# Side-chain swaps in a minibinder against a TnsA endonuclease domain protein

The target was the TnsA endonuclease N-terminal domain-containing protein from Endozoicomonas montiporae, possibly a single domain of it, and the binder was an 80-residue minibinder.

Target sequence: MGMHLATESPNEFNFAEFLEADSRVRGFISQPQTITYDLYQIGHQYTADFLVDFYIFKPTFYEIKPKGFEMSEEEEDKFYEIEKTFNDMDFNFILVTGDYIEKGLV

Starting binder: MKKNKQKINNTILLFINGIWEVVVGFKRDGRTVPVRVEAETEDELIEKAVEELIEEDDNFDEDDLIATLKAIIRRYKRSQ

Backbone model:
């Protein structure tokens, strides 16, 4: 049985169910550690939706967005900096839209 | 200004297969510089992380690092 999960939206709930069914997933938690990143020289805090521990892939932080999500230029810059921060610390970061069931996790 | 103490800006803590792992990040030259340590116990983890962080930048305050890492471990255990 996996860990207790508190989810914030239907997309997050569906993603958690998808993780529960995926045999590659050793475990996951929602609302993992908050990180800081800089955007336009201003510090911000960010908490991913999930941290997923895999048997054979490095731990990966996920941000879940609804199907059809479109990023503004500022949001693109934001997630670039967030991904860079996680990558600098040797973790994966993936932004997943609501069609992730059709595309897979990795 | 030589008096500003260095601070941890990011921490990722994991307990996998009986091993604690922490990646501690701090800012240098606009990037996050990581320090990664592993240990079988919380006390050993903190000791190793503090030693390596101070070796990487001697402008860290040791007591501040210990307190910060203890708080991080406490939060991690609460979230499990």
């Amino acid at each position: 049985m996996g860990m207790h999960l508190a989810t914030e939206s239907p997309n997050e709930f569906n993603f958690a169910e998808f993780l529960e069914a995926d045999s590659r997933v050793r475990g996951f938690i929602s609302q993992p550690q908050t990180i800081t990143y800089d955007l336009y020289q201003i510090g911000h805090q960010y908490t991913a939706d999930f941290l997923v521990d895999f048997y054979i892939f490095k731990p990966t932080f996920y941000e879940i967005k609804p199907k059809g999500f479109e990023m503004s230029e500022e949001e693109e810059d934001k997630f670039y900096e967030i991904e860079k921060t996680f990558n600098d610390m040797d973790f994966n970061f993936i932004l997943v839209t609501g069609d992730y069931i059709e595309k897979g996790l990795v | 200004m030589k008096k500003n103490k260095q601070k941890i800006n990011n921490t990722i803590l994991l307990f996998i297969n009986g091993i604690w792992e922490v990646v501690v990040g701090f800012k240098r030259d606009g990037r996050t510089v990581p320090v990664r340590v592993e240990a079988e116990t919380e006390d050993e983890l903190i000791e190793k992380a503090v030693e390596e962080l101070i070796e990487e930048d001697d402008n860290f305050d040791e007591d501040d690092l210990i307190a910060t890492l203890k708080a991080i471990i406490r939060r991690y255990k609460r979230s499990q």

All structures and outcomes described here were computed, and none was measured in an experiment.

The site on the target spanned several strands, nearby loops and part of a helix. It mixed nonpolar residues, including I29, I35, L51, P59, F61, M89 and F91, with polar and charged ones such as R26, Q33, T36, D38, D53 and D88.

The starting binder laid its first strand along this surface. Its N9 and N10 hydrogen-bonded to target T36, its L13 backbone bonded to target Q33, and its I12 rested against target F61 and F91. From the second and third strands, binder V23 and T32 met target M89, while binder K27, R31 and R36 formed salt bridges with target D38, D88 and D90, respectively. Each variant was made from the best design so far, called the baseline, and compared with it.

## E51A

The swap E51A, in the binder's first helix, was predicted to leave binding about the same. Neither the glutamate nor the alanine made a stable contact with the target, so removing the charge probably altered little at the interface. The starting design remained the baseline.

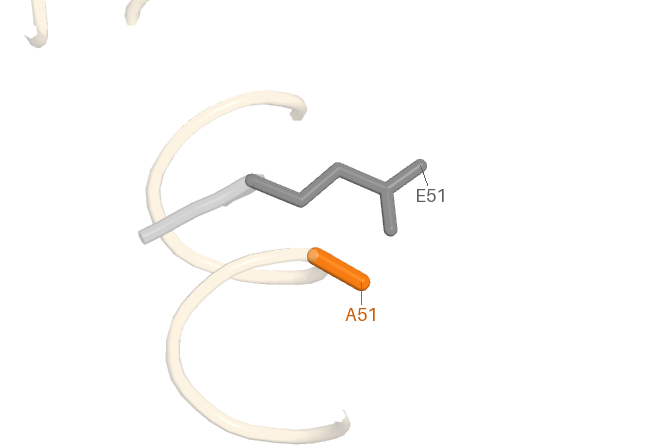
E51A is shown with the old side chain in gray and the new one in orange, and no target residue (blue in the close-ups) lies near enough to be drawn. Throughout, dashed lines are the polar contacts of just the one model drawn; the description keeps to bonds found in a majority of the models.

## N10S

N10S, in the binder's first strand, was computed to be unfavorable. The asparagine had lain against target I35 and M89 and hydrogen-bonded to the backbone of target T36. With serine, the binder could not be placed reliably on the target. The shorter side chain may have fallen short of those partners, and N10 was retained.

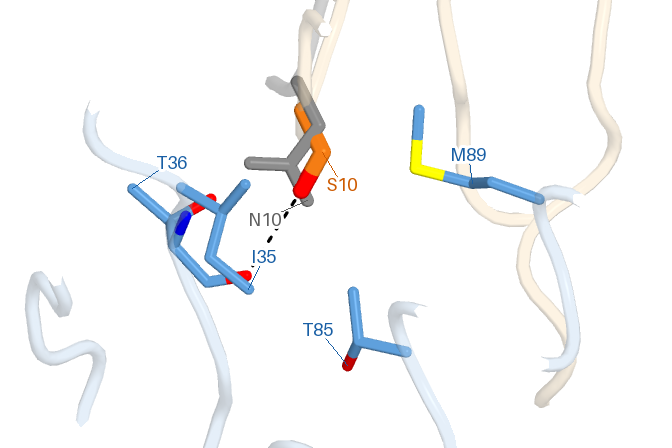
Binder N10S is shown with target I35, T36, T85 and M89.

## L14V

Further along the same strand, L14V was predicted to diminish binding. The leucine had only grazed target L51, yet the valine variant gave no dependable model of the complex. So light a contact hardly explained the loss, although the position may have needed more reach than valine offers. The swap was dropped.

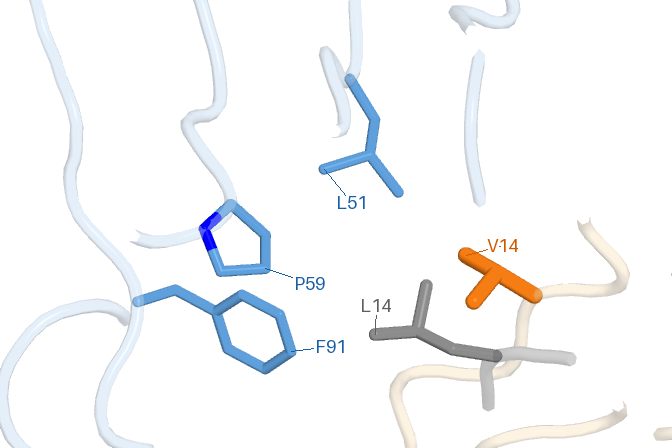
Binder L14V is shown beside target L51, P59 and F91.

## N10Y

Placing an aromatic ring in the first strand with N10Y was computed to be strongly unfavorable. The binder's placement became uncertain, so new contacts could not be assigned. Tyrosine may have been too bulky for the space by target I35 and M89, and its distant hydroxyl was unlikely to reproduce the asparagine's bond to the target T36 backbone. The baseline kept N10.

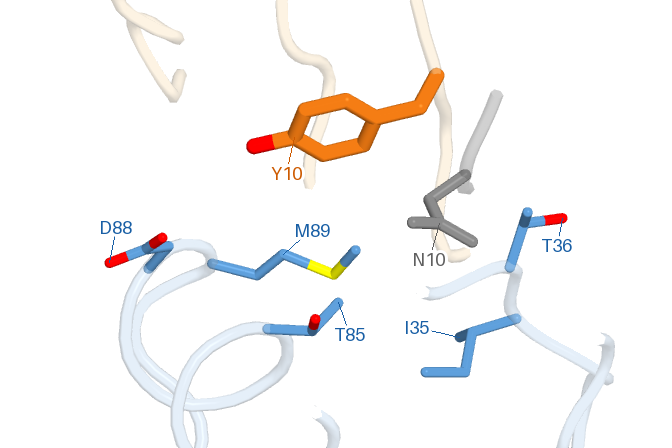
Binder N10Y is shown among target I35, T36, T85, D88 and M89.

## N10Q

N10Q, which lengthened the side chain by one methylene, was predicted to diminish binding and was set aside. Glutamine preserved the amide that had bonded to target T36, but no trustworthy pose emerged. Together with serine and tyrosine, this suggested that the position depended on asparagine's particular length and shape as well as its ability to hydrogen-bond.

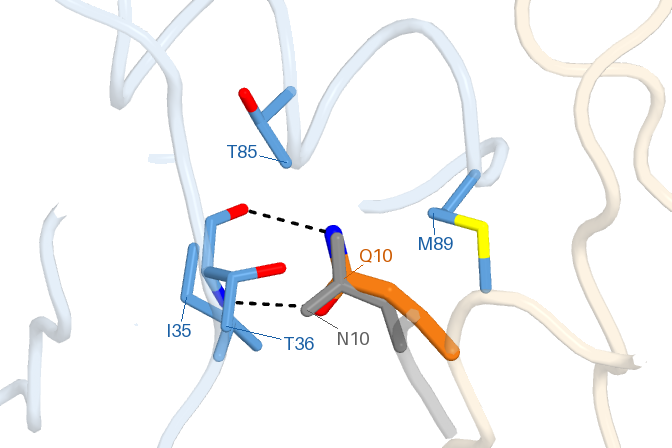
Binder N10Q is shown near target I35, T36, T85 and M89.

## L14W + I72S

The variant L14W + I72S, with swaps in the first strand and second helix, was predicted to boost binding greatly. Where leucine had only brushed target L51, tryptophan settled against target L51, P59 and F91. Binder I72 had made no lasting contact, whereas S72 hydrogen-bonded through its backbone to target Q33.

Binder I12 also gained packing with target I35, F86 and M89, while the bond from binder N9 to target T36 and the salt bridge from binder K27 to target D38 disappeared. The broad indole plausibly covered nonpolar surface that leucine and valine could not, but neither swap was tested alone, so the credit could not be divided. Both entered the new baseline.

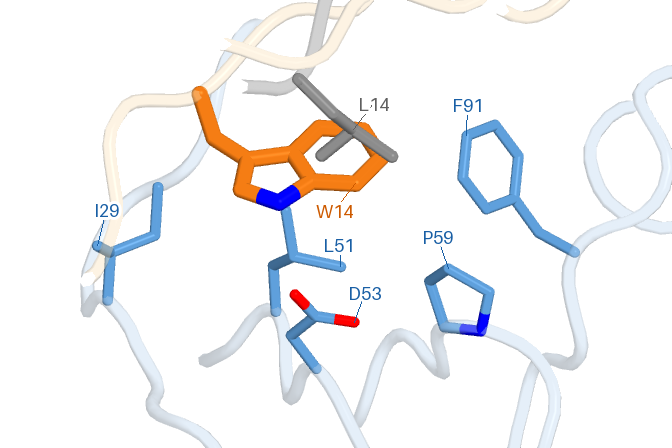
Binder L14W is shown with target I29, L51, D53, P59 and F91.

## I12T

I12T, in the first strand, was computed to be unfavorable. Isoleucine had nestled among target I35, F61, F86, M89 and F91, and threonine reached only F61 and F91. The backbone bond from binder L13 to target Q33 was also lost. A hydroxyl in such greasy surroundings probably gave up water without finding a replacement partner. The baseline was unchanged.

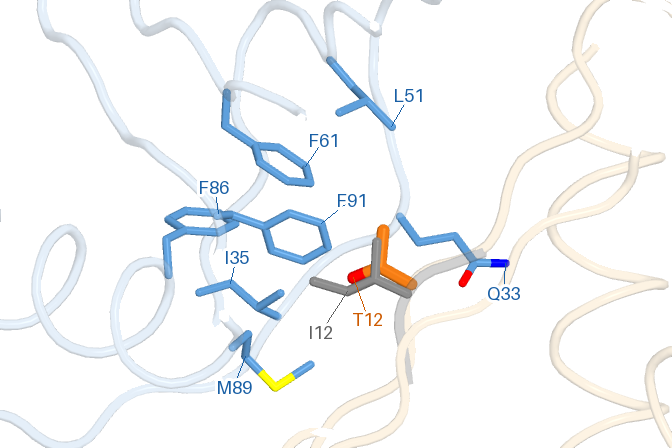
Binder I12T is shown among target Q33, I35, L51, F61, F86, M89 and F91.

## L13M

At the neighboring position, L13M was predicted to diminish binding. Methionine kept the backbone hydrogen bond to target Q33 but lacked leucine's packing against that residue. Binder N10 also lost a hydrogen bond to target T36, and binder I16 parted from target F28. The more flexible, unbranched side chain may have seated the strand less well, and leucine stayed.

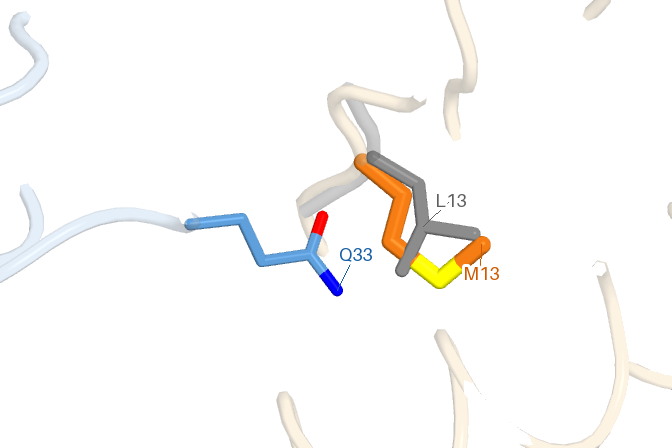
Binder L13M is shown next to target Q33.

## R36S

The third-strand swap R36S was computed to be highly unfavorable. In the baseline the arginine leaned on target P59, whereas serine made no stable contact. The binder shifted on the target, its I12 losing target F86 and M89 and its T32 losing target D88. The long arginine may therefore have braced the orientation on which other contacts depended. It was retained.

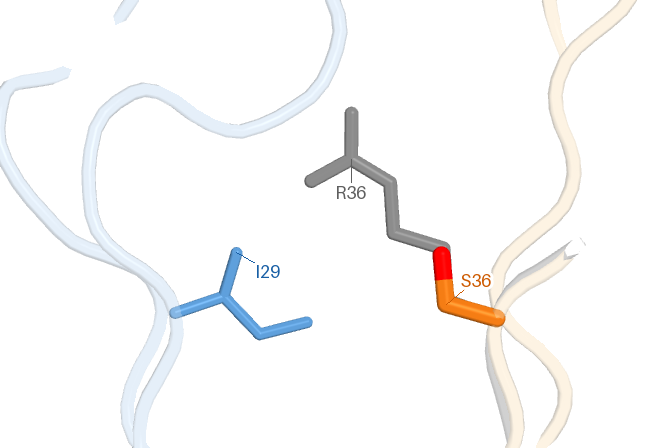
Binder R36S is shown with target I29, with the old binder superimposed on the new pose.

## G25M

G25M, in the second strand, was computed to be roughly neutral. Glycine had scarcely reached target M89, and methionine packed against it. Binder T11 gained a backbone bond to target Q33, binder I12 met Q33 too, and binder P34 met target D90. In exchange, binder N10 lost its hydrogen bonds to target T36 and its contact with M89. The gains and losses apparently canceled, and the swap was not carried forward.

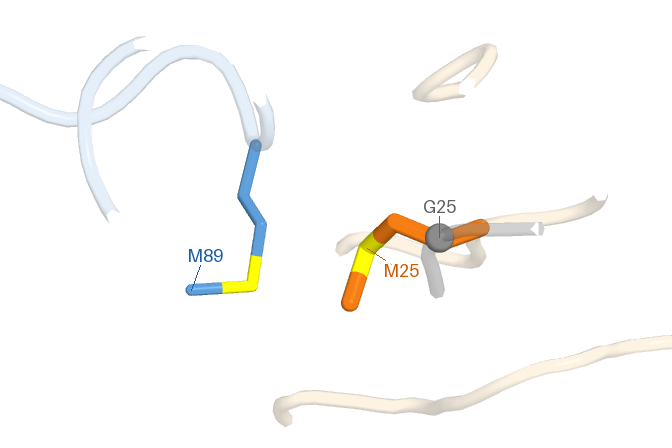
Binder G25M is shown beside target M89.

## L13K

Introducing a positive charge into the first strand with L13K was predicted to diminish binding sharply. Lysine still lay against target Q33, but the position's backbone hydrogen bond was gone, and binder S72 and Y76 both lost their contacts with Q33. A long, charged side chain may have disturbed the place where the binder's strand and helix converged on that glutamine. The variant was discarded.

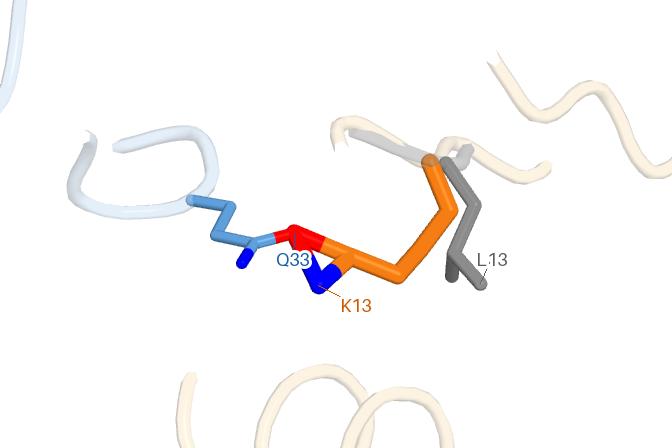
Binder L13K is shown with target Q33.

## L13R

L13R was computed to be strongly unfavorable. Arginine touched target Q33 and hydrogen-bonded to it, though no longer through the backbone as leucine had. Binder N10 lost a bond to target T36, and binder I16 lost its packing with target F28 and I29. As with lysine, length and positive charge seemed poorly accommodated, and the baseline kept L13.

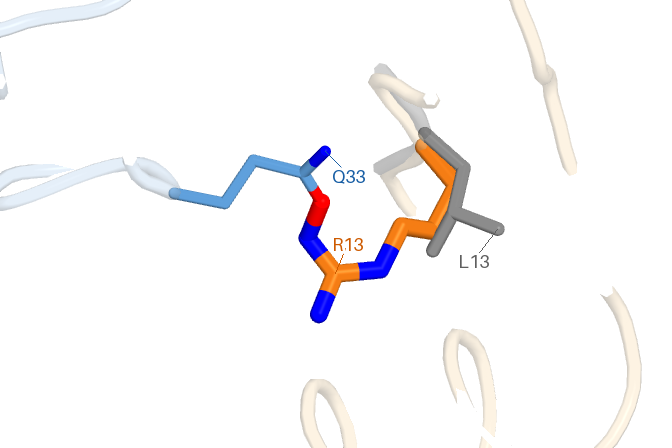
Binder L13R is shown alongside target Q33.

## Y76G

Removing a ring from the second helix with Y76G made little difference to predicted binding. Tyrosine had rested on target I29 and Q33, and glycine only skimmed Q33. Binder L13 lost both its bond and its packing with Q33, and binder I16 lost target F28. New contacts from binder N10 to target I35 and from binder Q80 to target I29 may have compensated. Y76 stayed in the baseline.

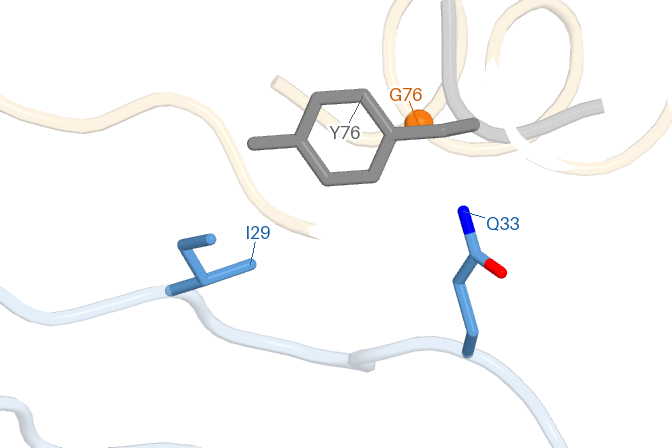
Binder Y76G is shown with target I29 and Q33.

## I12V

I12V, which trimmed one carbon from the first-strand side chain, was predicted to boost binding. Valine kept target F61 and F91 but gave up I35, F86 and M89, while binder N10 gained packing with target I35. These contacts alone did not explain the gain, though the smaller residue may have let the strand settle more comfortably.

Threonine, which has nearly the same shape, had touched the same aromatic residues and been computed to be unfavorable. That contrast pointed to polarity as threonine's likely problem. V12 joined the baseline.

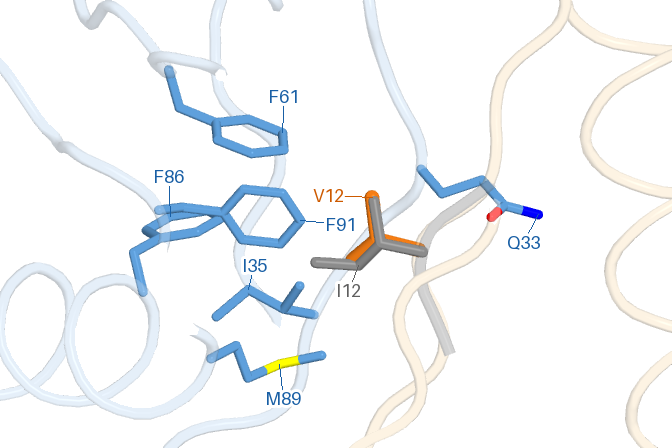
Binder I12V is shown among target Q33, I35, F61, F86, M89 and F91.

## L13P

With L13P, predicted binding was essentially unchanged. Proline kept the packing against target Q33 but lost the backbone hydrogen bond, consistent with its lack of an amide hydrogen. Binder S72 lost its bond to Q33 as well.

Those bonds thus appeared dispensable, at least on this baseline, and their loss was unlikely to account fully for the lysine and arginine results. A preference for compact nonpolar side chains fitted all the variants at this position better. Proline was not adopted.

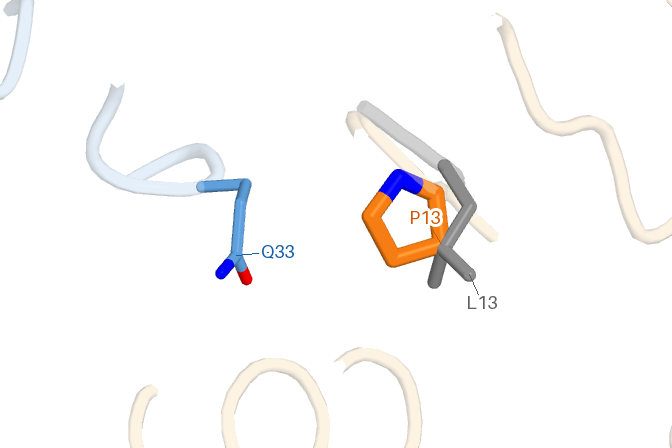
Binder L13P is shown near target Q33.

## N17K

N17K, in the loop after the first strand, was computed to be favorable. Asparagine had hydrogen-bonded to the backbone of target R26. Lysine instead lay along R26 and bonded to target Y55, while binder I16 gained a backbone hydrogen bond to R26. Lysine's long hydrocarbon stem probably supplied packing while carrying its amine out to the tyrosine, despite the arginine's like charge. The swap was kept.

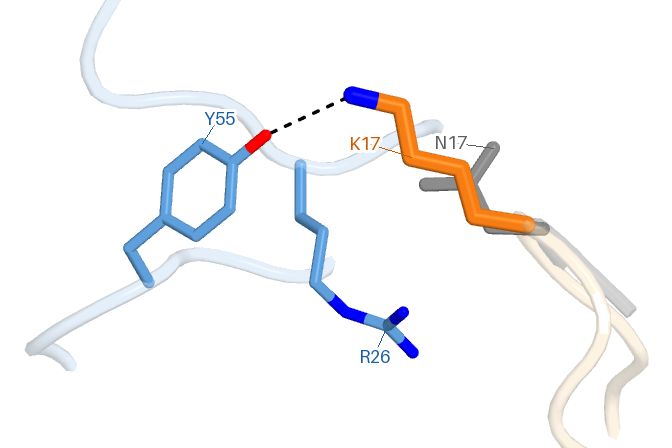
Binder N17K is shown with target R26 and Y55.

## The design with I12V + L14W + N17K + I72S

The best design overall carried I12V + L14W + N17K + I72S. It was predicted to bind far better than the starting binder, and its interface was modeled with confidence.

Final binder: MKKNKQKINNTVLWFIKGIWEVVVGFKRDGRTVPVRVEAETEDELIEKAVEELIEEDDNFDEDDLIATLKASIRRYKRSQ

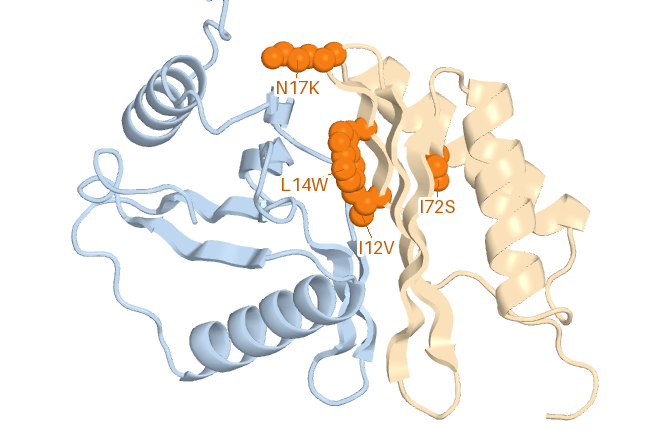
The whole final complex is shown with the target in pale blue, the binder in pale orange and the side chains that differ from the start as orange spheres.

## What the predictions favored

The predictions favored an interface carried by the binder's first strand. Position 10 called for asparagine, which bonded to target T36 and fitted against I35 and M89. Position 12 did best with a small nonpolar valine on target F61 and F91, and position 13 suited leucine, or equally proline, beside target Q33. Tryptophan at 14, favored jointly with serine at 72, covered target I29, L51, P59 and F91 in the final model and hydrogen-bonded to target D53.

Around that strand, the models preferred lysine at binder position 17, reaching target R26 and Y55, and arginine at 36, against target P59. The swaps tried at binder positions 25, 51 and 76 were tolerated without benefit. The predictions argued against resizing N10, adding polarity at 12, shortening 14 or 36, and placing long, flexible side chains at 13, especially positively charged ones.